# Minibinder variants against the replication protein A 14 kDa subunit

The target is the replication protein A 14 kDa subunit from Reduviidae, or possibly one domain of it.

Target sequence: MTADESSFRVLVNGSLLPQFVGKVVTIFGTVNGTPRGSMFDIITTDKHLVSITLRKPLSEPIAGLVEVHGIVKNKDSIICNYYMMFPPDIASTYGKFIY

Starting binder sequence: EILDDRPVRSVVKLSDRVYRVTARVNGENVVLDAERVKGTKVPRYKAVHVSPDGSMTVSLSIEVRGDEAEFRLAVLYRGEWFAKAQRMRL

Computed backbone of the complex, before any changes:
Amino acid sequence: MTADESSFRVLVNGSLLPQFVGKVVTIFGTVNGTPRGSMFDIITTDKHLVSITLRKPLSEPIAGLVEVHGIVKNKDSIICNYYMMFPPDIASTYGKFIY
Amino acid sequence: EILDDRPVRSVVKLSDRVYRVTARVNGENVVLDAERVKGTKVPRYKAVHVSPDGSMTVSLSIEVRGDEAEFRLAVLYRGEWFAKAQRMRL
Repeated sequence: MTADESSFRVLVNGSLLPQFVGKVVTIFGTVNGTPRGSMFDIITTDKHLVSITLRKPLSEPIAGLVEVHGIVKNKDSIICNYYMMFPPDIASTYGKFIY
Repeated sequence: EILDDRPVRSVVKLSDRVYRVTARVNGENVVLDAERVKGTKVPRYKAVHVSPDGSMTVSLSIEVRGDEAEFRLAVLYRGEWFAKAQRMRL
């Protein structure tokens, strides 16, 4: 099964993962817990815990909402091709206590 | 309800680095200026907006492939997530 970066991927939630084993998907989740080496966990929008395995070790802190693009390995794990974090903007910072 | 089938209502390219998107979220128009993610082969843009009272967070990503784009919204509202993807010709 070959990952294809030339076309859009299907946006899924956690409950759909068993149907997409071996397929490339996009999924949102919130980073859960402490990353370990090349792995971090997310809680999906529908409250599933999913393990995200990177192809290379993490080189940055990872937290908050992420969008993950990767190949579904099984109902609980994804081999990540690309991820993207959504940091708060200035407006969201002012809506909370500023450090 | 929070996101209907086509929540992106308008898209304006402000520059090579910024798209202005108007999305219908929870019965309101939300304007997001999505900024180019540095260094990606496939052009990608992202934005985040938190409502003034903190009750709603709207995250937007845009992936552009040729003259077509996919807009992905993830909305956290009062502890619940809602997500929708929408494709449009630019």

All structures and binding outcomes here are computed predictions, and none has been measured in an experiment.

## Around the target's Phe8 and Met84

What does Arg65→Lys + Arg87→Phe do to the starting binder? Both arginines lie against the target's Phe8. Arg65 also touches target Ser7, hydrogen-bonds to the backbone of Glu5 and Ser7, and sits near the like charge of Arg9.

The predicted loss is large, so the starting design remains the incumbent, the best design so far. The mutant cannot be placed reliably on the target. Lysine may be unable to reproduce arginine's hydrogen bonds, but either substitution could be responsible.

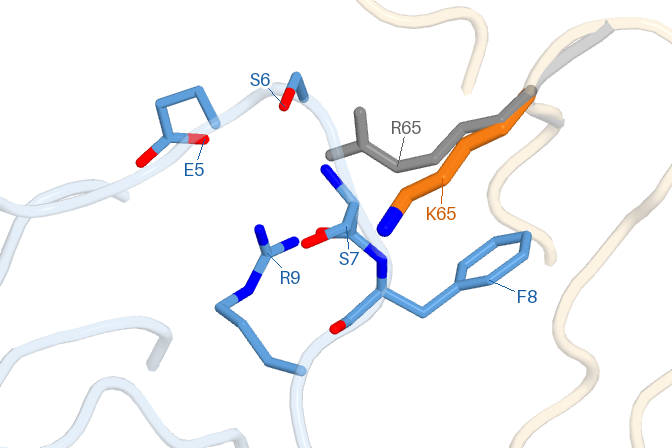
Arg65→Lys is overlaid on the earlier pose, with the old side chain gray, the new one orange and target residues Glu5 to Arg9 blue. Only one of the repeated predictions is pictured each time, with dashes for its possible hydrogen bonds; the text goes by what most predictions agree on, which may be fewer bonds.

How does Arg65→Tyr fare alone, putting an aromatic ring where arginine meets the target's Glu5, Ser7 and Phe8?

It is far inferior by the score. Tyrosine touches target Ser6 and Phe8 but makes no backbone hydrogen bonds there. The binder's Glu63 also leaves Phe8 and ends up near the target's acidic Glu67. Arginine's bonds to this loop may be worth more than relief from the nearby positive charge.

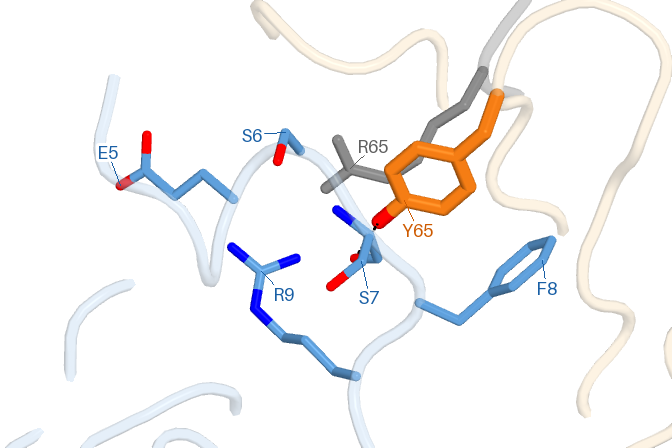
Arg65→Tyr is shown beside target Glu5, Ser6, Ser7, Phe8 and Arg9.

What follows from Lys46→Arg + Glu68→Phe? The binder's Lys46 rests on target Met84 and Phe86 and hydrogen-bonds to the backbone of Met85, while its Glu68 touches target Phe8.

The pair is expected to hurt badly, and no dependable bound arrangement emerges. Both new side chains are bulkier and might crowd their sites, though their effects cannot be separated.

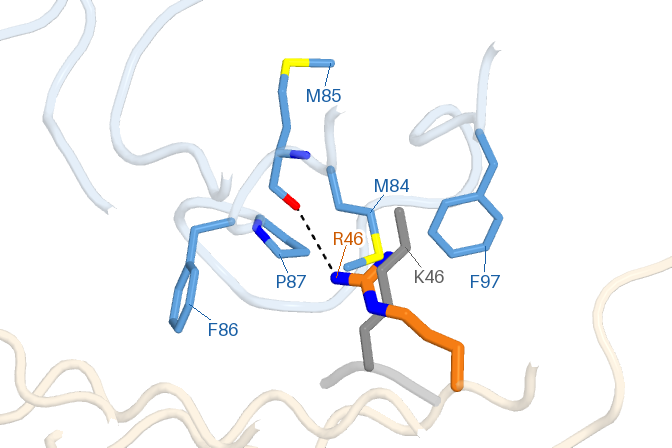
Lys46→Arg appears with target Met84, Met85, Phe86 and Pro87.

What about Pro52→Lys + Glu63→Arg? Pro52 sits in a binder loop with no lasting target contact, whereas Glu63 touches the target's Phe8 and forms a salt bridge with its Arg9.

The modelled interaction gets much weaker, and the mutant's position is uncertain. Reversing the charge at 63 plausibly turns attraction to Arg9 into repulsion. Removing the proline could also loosen the loop.

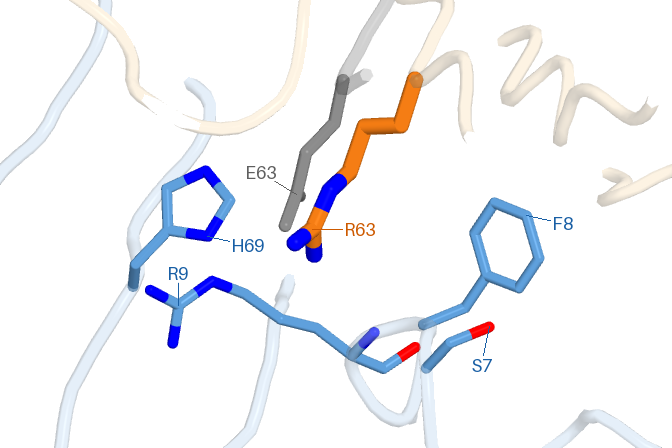
Glu63→Arg is drawn among target Ser7, Phe8, Arg9 and His69.

## The margins near the target's Phe28 and Tyr82

What happens with Leu73→Asp, at a binder strand position that only grazes the target's Phe28?

A large predicted loss results, with no trustworthy placement of the binder. So slight a contact does not explain it. Side chains alternate sides along a strand, and binder residues 72 and 74 face the target, so Leu73 may support the binder's own fold, where a charge would be costly.

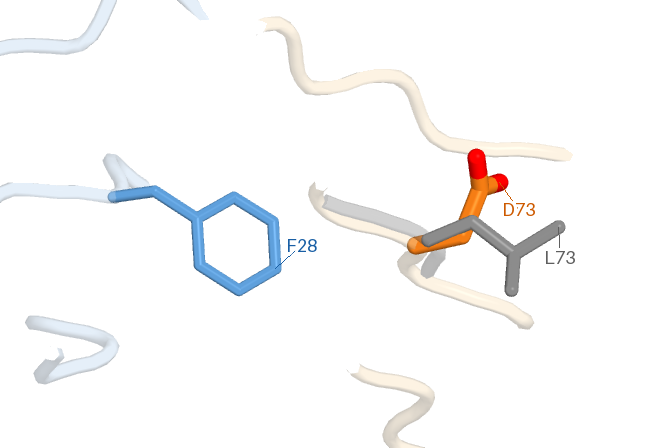
Leu73→Asp is overlaid on the earlier pose next to target Phe28.

How does Val31→Thr + Val37→Ile compare? The binder's Val31 has no regular partner on the target, and Val37, in a loop, just brushes target Tyr82 and Met84.

This mutant is superior by the score and becomes the incumbent, carrying both substitutions forward. Ile37 settles against Met84, while the binder's Lys46 exchanges its Met84 contact for one with target Pro87. Binder Val48 and Val50 reach target Pro87 and Asp89, respectively. Isoleucine's extra carbon probably improves the nonpolar fit, although Thr31 may contribute indirectly.

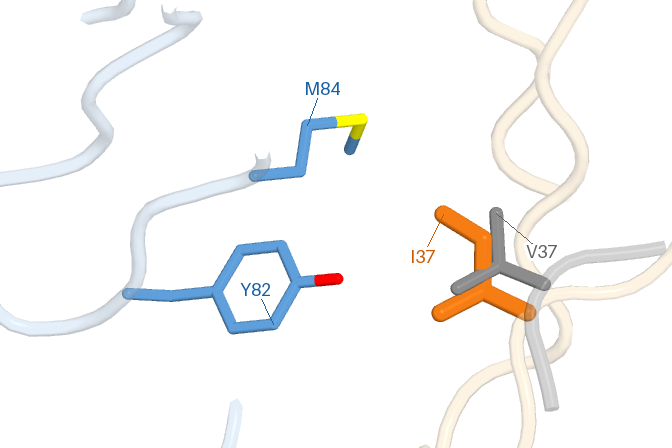
Val37→Ile is shown with target Tyr82 and Met84.

## The side chains surrounding the target's Phe8

What is the effect of Arg87→Asp, which replaces a long basic side chain lying on the target's Phe8 with a short acidic one?

It is expected to hurt greatly, and the complex cannot be modelled with confidence. Aspartate probably cannot cover the ring as arginine's long chain and flat tip can. The earlier mutant containing Phe87 fits a preference for arginine, though it also altered position 65.

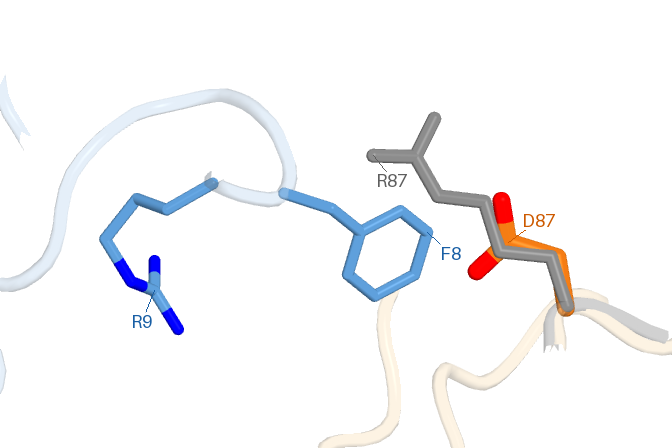
Arg87→Asp is superimposed on the earlier pose near target Phe8 and Arg9.

And Glu70→Val, at another binder position that touches the target's Phe8?

The result is a predicted gain, and Val70 joins the incumbent. Valine keeps the Phe8 contact, while the binder's Lys46 slips off target Pro87. No new contact accounts for the gain, but a compact nonpolar residue likely suits both the aromatic ring and the binder's strand better than glutamate does.

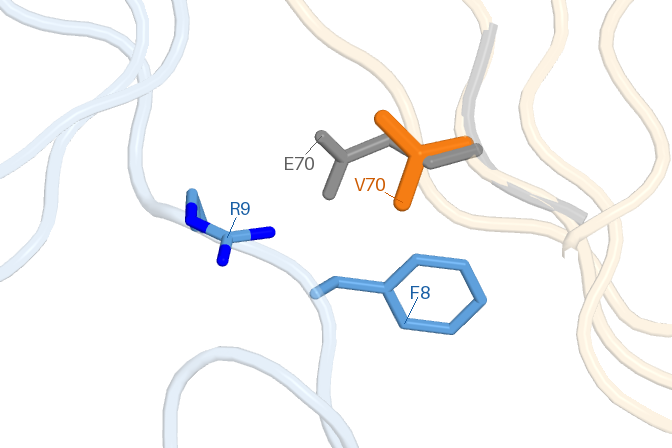
Glu70→Val is pictured beside target Phe8 and Arg9.

Where does Arg65→Ile lead? It puts a branched hydrocarbon in place of the arginine that lies on target Ser7 and Phe8 and bonds to the backbone of Glu5 and Ser7.

The modelled interaction becomes far weaker. Isoleucine still touches Ser7 and Phe8, but its side chain cannot hydrogen-bond, and the binder's Glu63 again loses Phe8. As with tyrosine, packing alone seems a poor replacement for arginine's reach and polar tip.

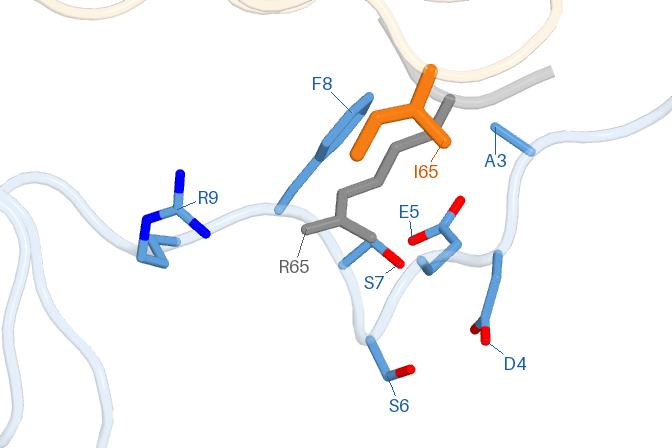
Arg65→Ile is shown along the target segment from Ala3 to Arg9.

What comes of Val48→Ile + Val70→Phe? In the incumbent, Val48 lies against the target's Phe86 and Val70 against its Phe8.

By the score, the mutant is greatly inferior, and it finds no convincing position on the target. Both substitutions add volume where contact already exists, so crowding is plausible. Phenylalanine is the bigger change, but neither is tested alone.

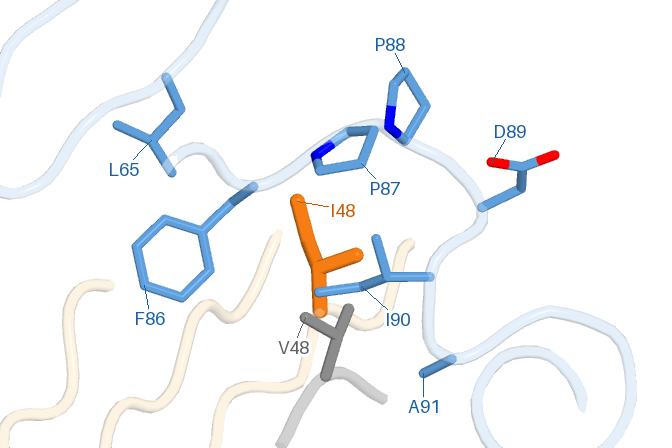
Val48→Ile appears with target Leu65 and the stretch from Phe86 to Ala91.

Does Glu68→Asp matter? It keeps the charge of a binder residue that touches target Phe8 and shortens it by one carbon.

It brings a large predicted loss. Asp68 still touches Phe8 and the other contacts are unchanged, so they offer no explanation. One possibility is that aspartate, which generally suits strands poorly, unsettles this part of the binder.

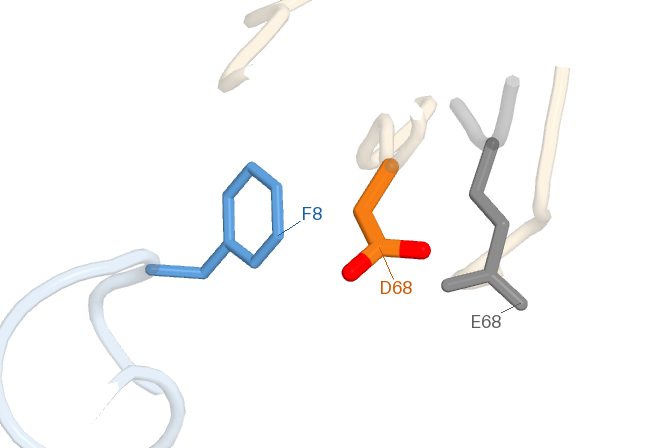
Glu68→Asp is drawn next to target Phe8.

## The target's sheet around Phe28 and Leu65

How does the design respond to Ala74→Ile, which enlarges a small binder side chain resting on the target's Phe28?

The substitution is expected to hurt considerably. Isoleucine keeps Phe28 and reaches target Leu65, but the binder's Ser61 loses target Phe86. The extra bulk may prop the two sheets apart, so that a local contact comes at the expense of the wider fit.

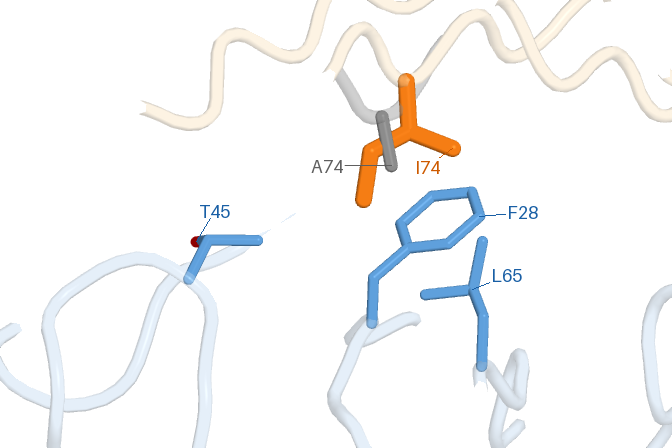
Ala74→Ile is shown among target Phe28, Thr45 and Leu65.

What does Glu63→Asp + Ala85→Ile bring? The incumbent's Glu63 contacts target Phe8, and its Ala85 sits against target Leu11.

The predicted loss is again large, leaving no reliable view of the new contacts. Aspartate may fall short of Phe8, or isoleucine may overfill the space beside Leu11. This mutant cannot distinguish the two.

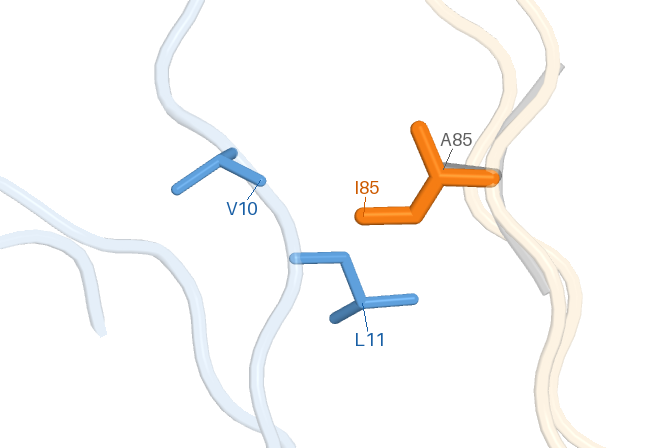
Ala85→Ile is overlaid on the earlier pose beside target Val10 and Leu11.

What happens with Val50→Thr + Ser59→Phe? By now the binder's Val50 has no consistent target contact, while its Ser59 lies against target Phe86.

The modelled interaction gets stronger, and both substitutions pass into the incumbent. Phe59 spans target Leu65 and Phe86, Thr50 skims target Asp89, and the binder's Lys46 regains target Met84. An aromatic ring likely covers this nonpolar patch better than serine can, though its contribution is not isolated from that of Thr50.

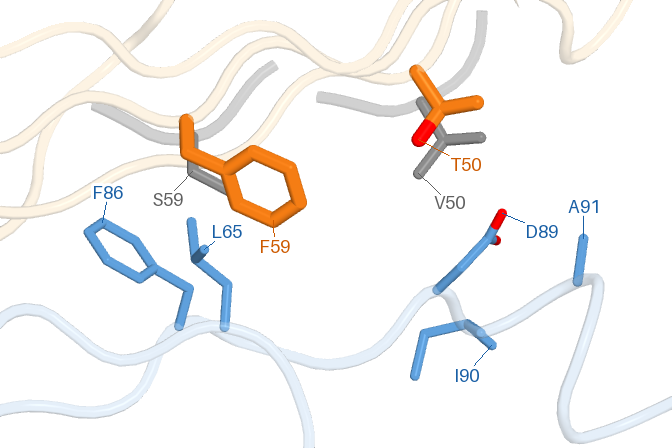
Ser59→Phe and Val50→Thr appear with target Leu65, Phe86, Asp89, Ile90 and Ala91.

How does Glu68→Ile + Arg72→Asn fare? The binder's Glu68 touches target Phe8. Its Arg72 lies across target Thr26 and Phe28, forms a salt bridge with Glu67 and hydrogen-bonds to the backbone of Arg9.

The mutant is about level by the score, and the incumbent stays. Ile68 keeps Phe8, while Asn72 touches Phe28 and hydrogen-bonds to Glu67. Binder Arg44 gains a hydrogen bond to target His69, and target Asp89 gains contact with binder Val48 and a backbone hydrogen bond with Thr50. Binder Ser61 and Ala83 lose target Phe86 and Phe28, respectively. These changes may roughly cancel, suggesting that the two charges are dispensable, at least when removed together.

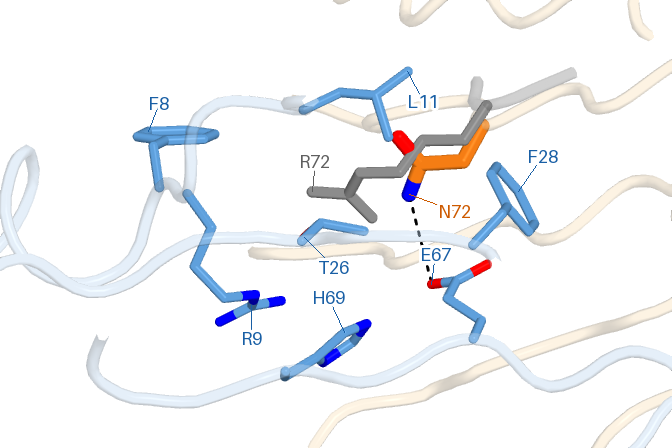
Arg72→Asn is shown with target residues including Arg9, Thr26, Phe28, Glu67 and His69.

What about Glu68→Phe + Trp81→Ile? The binder's Glu68 meets target Phe8, and its Trp81 covers target Thr45 and Leu65.

This combination is far inferior by the score. Phe68 finds no stable contact, and Ile81 keeps only Thr45. Binder Val70 and Arg87 both lose Phe8, and Arg72 loses its bond to target Arg9, although binder Gly79 gains a backbone hydrogen bond to target Lys47. Both mutants containing Phe68 fare poorly, hinting that it disturbs the cluster around Phe8, but losing tryptophan's broad ring could matter as much.

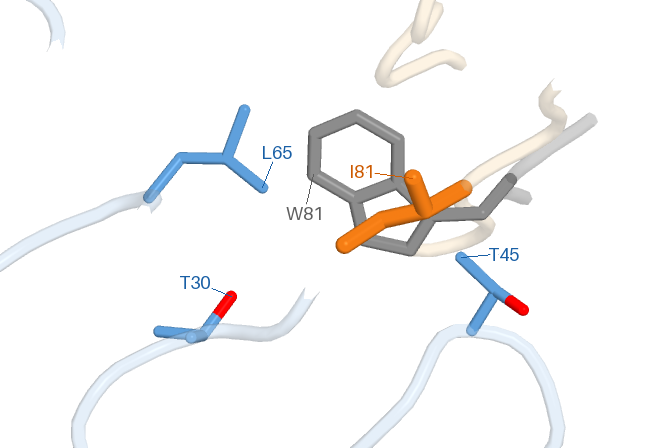
Trp81→Ile is drawn beside target Thr30, Thr45 and Leu65.

## The whole interface

The best design overall carries Val31→Thr + Val37→Ile + Val50→Thr + Ser59→Phe + Glu70→Val. It is far superior to the start by the score, and its interface is predicted with confidence.

Final binder sequence: EILDDRPVRSVVKLSDRVYRVTARVNGENVTLDAERIKGTKVPRYKAVHTSPDGSMTVFLSIEVRGDEAVFRLAVLYRGEWFAKAQRMRL

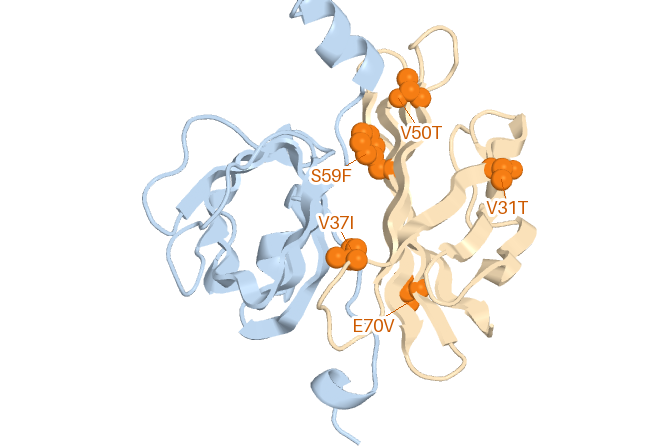
The final complex is shown with the target pale blue, the binder pale orange and the side chains that differ from the start as orange spheres.

The predictions favor a binder that surrounds the target's Phe8 with Glu63, Arg65, Glu68, Val70 and Arg87. Arginine is preferred at 65 and 87, and a compact nonpolar residue at 70.

On the target's sheet, they favor aromatic binder residues at 59 and 81, covering target Leu65, Phe86 and Thr45, with binder Ile37 and Lys46 against target Met84. Alanine suits binder position 74, opposite target Phe28, and perhaps 85, opposite Leu11. Position 72 supplies a polar partner for target Glu67, either arginine or, alongside Ile68, asparagine.

The predictions argue against aspartate at binder positions 68, 73 and 87, tyrosine or isoleucine at 65, and isoleucine at 74. With less certainty, because the evidence comes from paired substitutions, they also disfavor phenylalanine at 68 or 70 and shortening Glu63 or reversing its charge.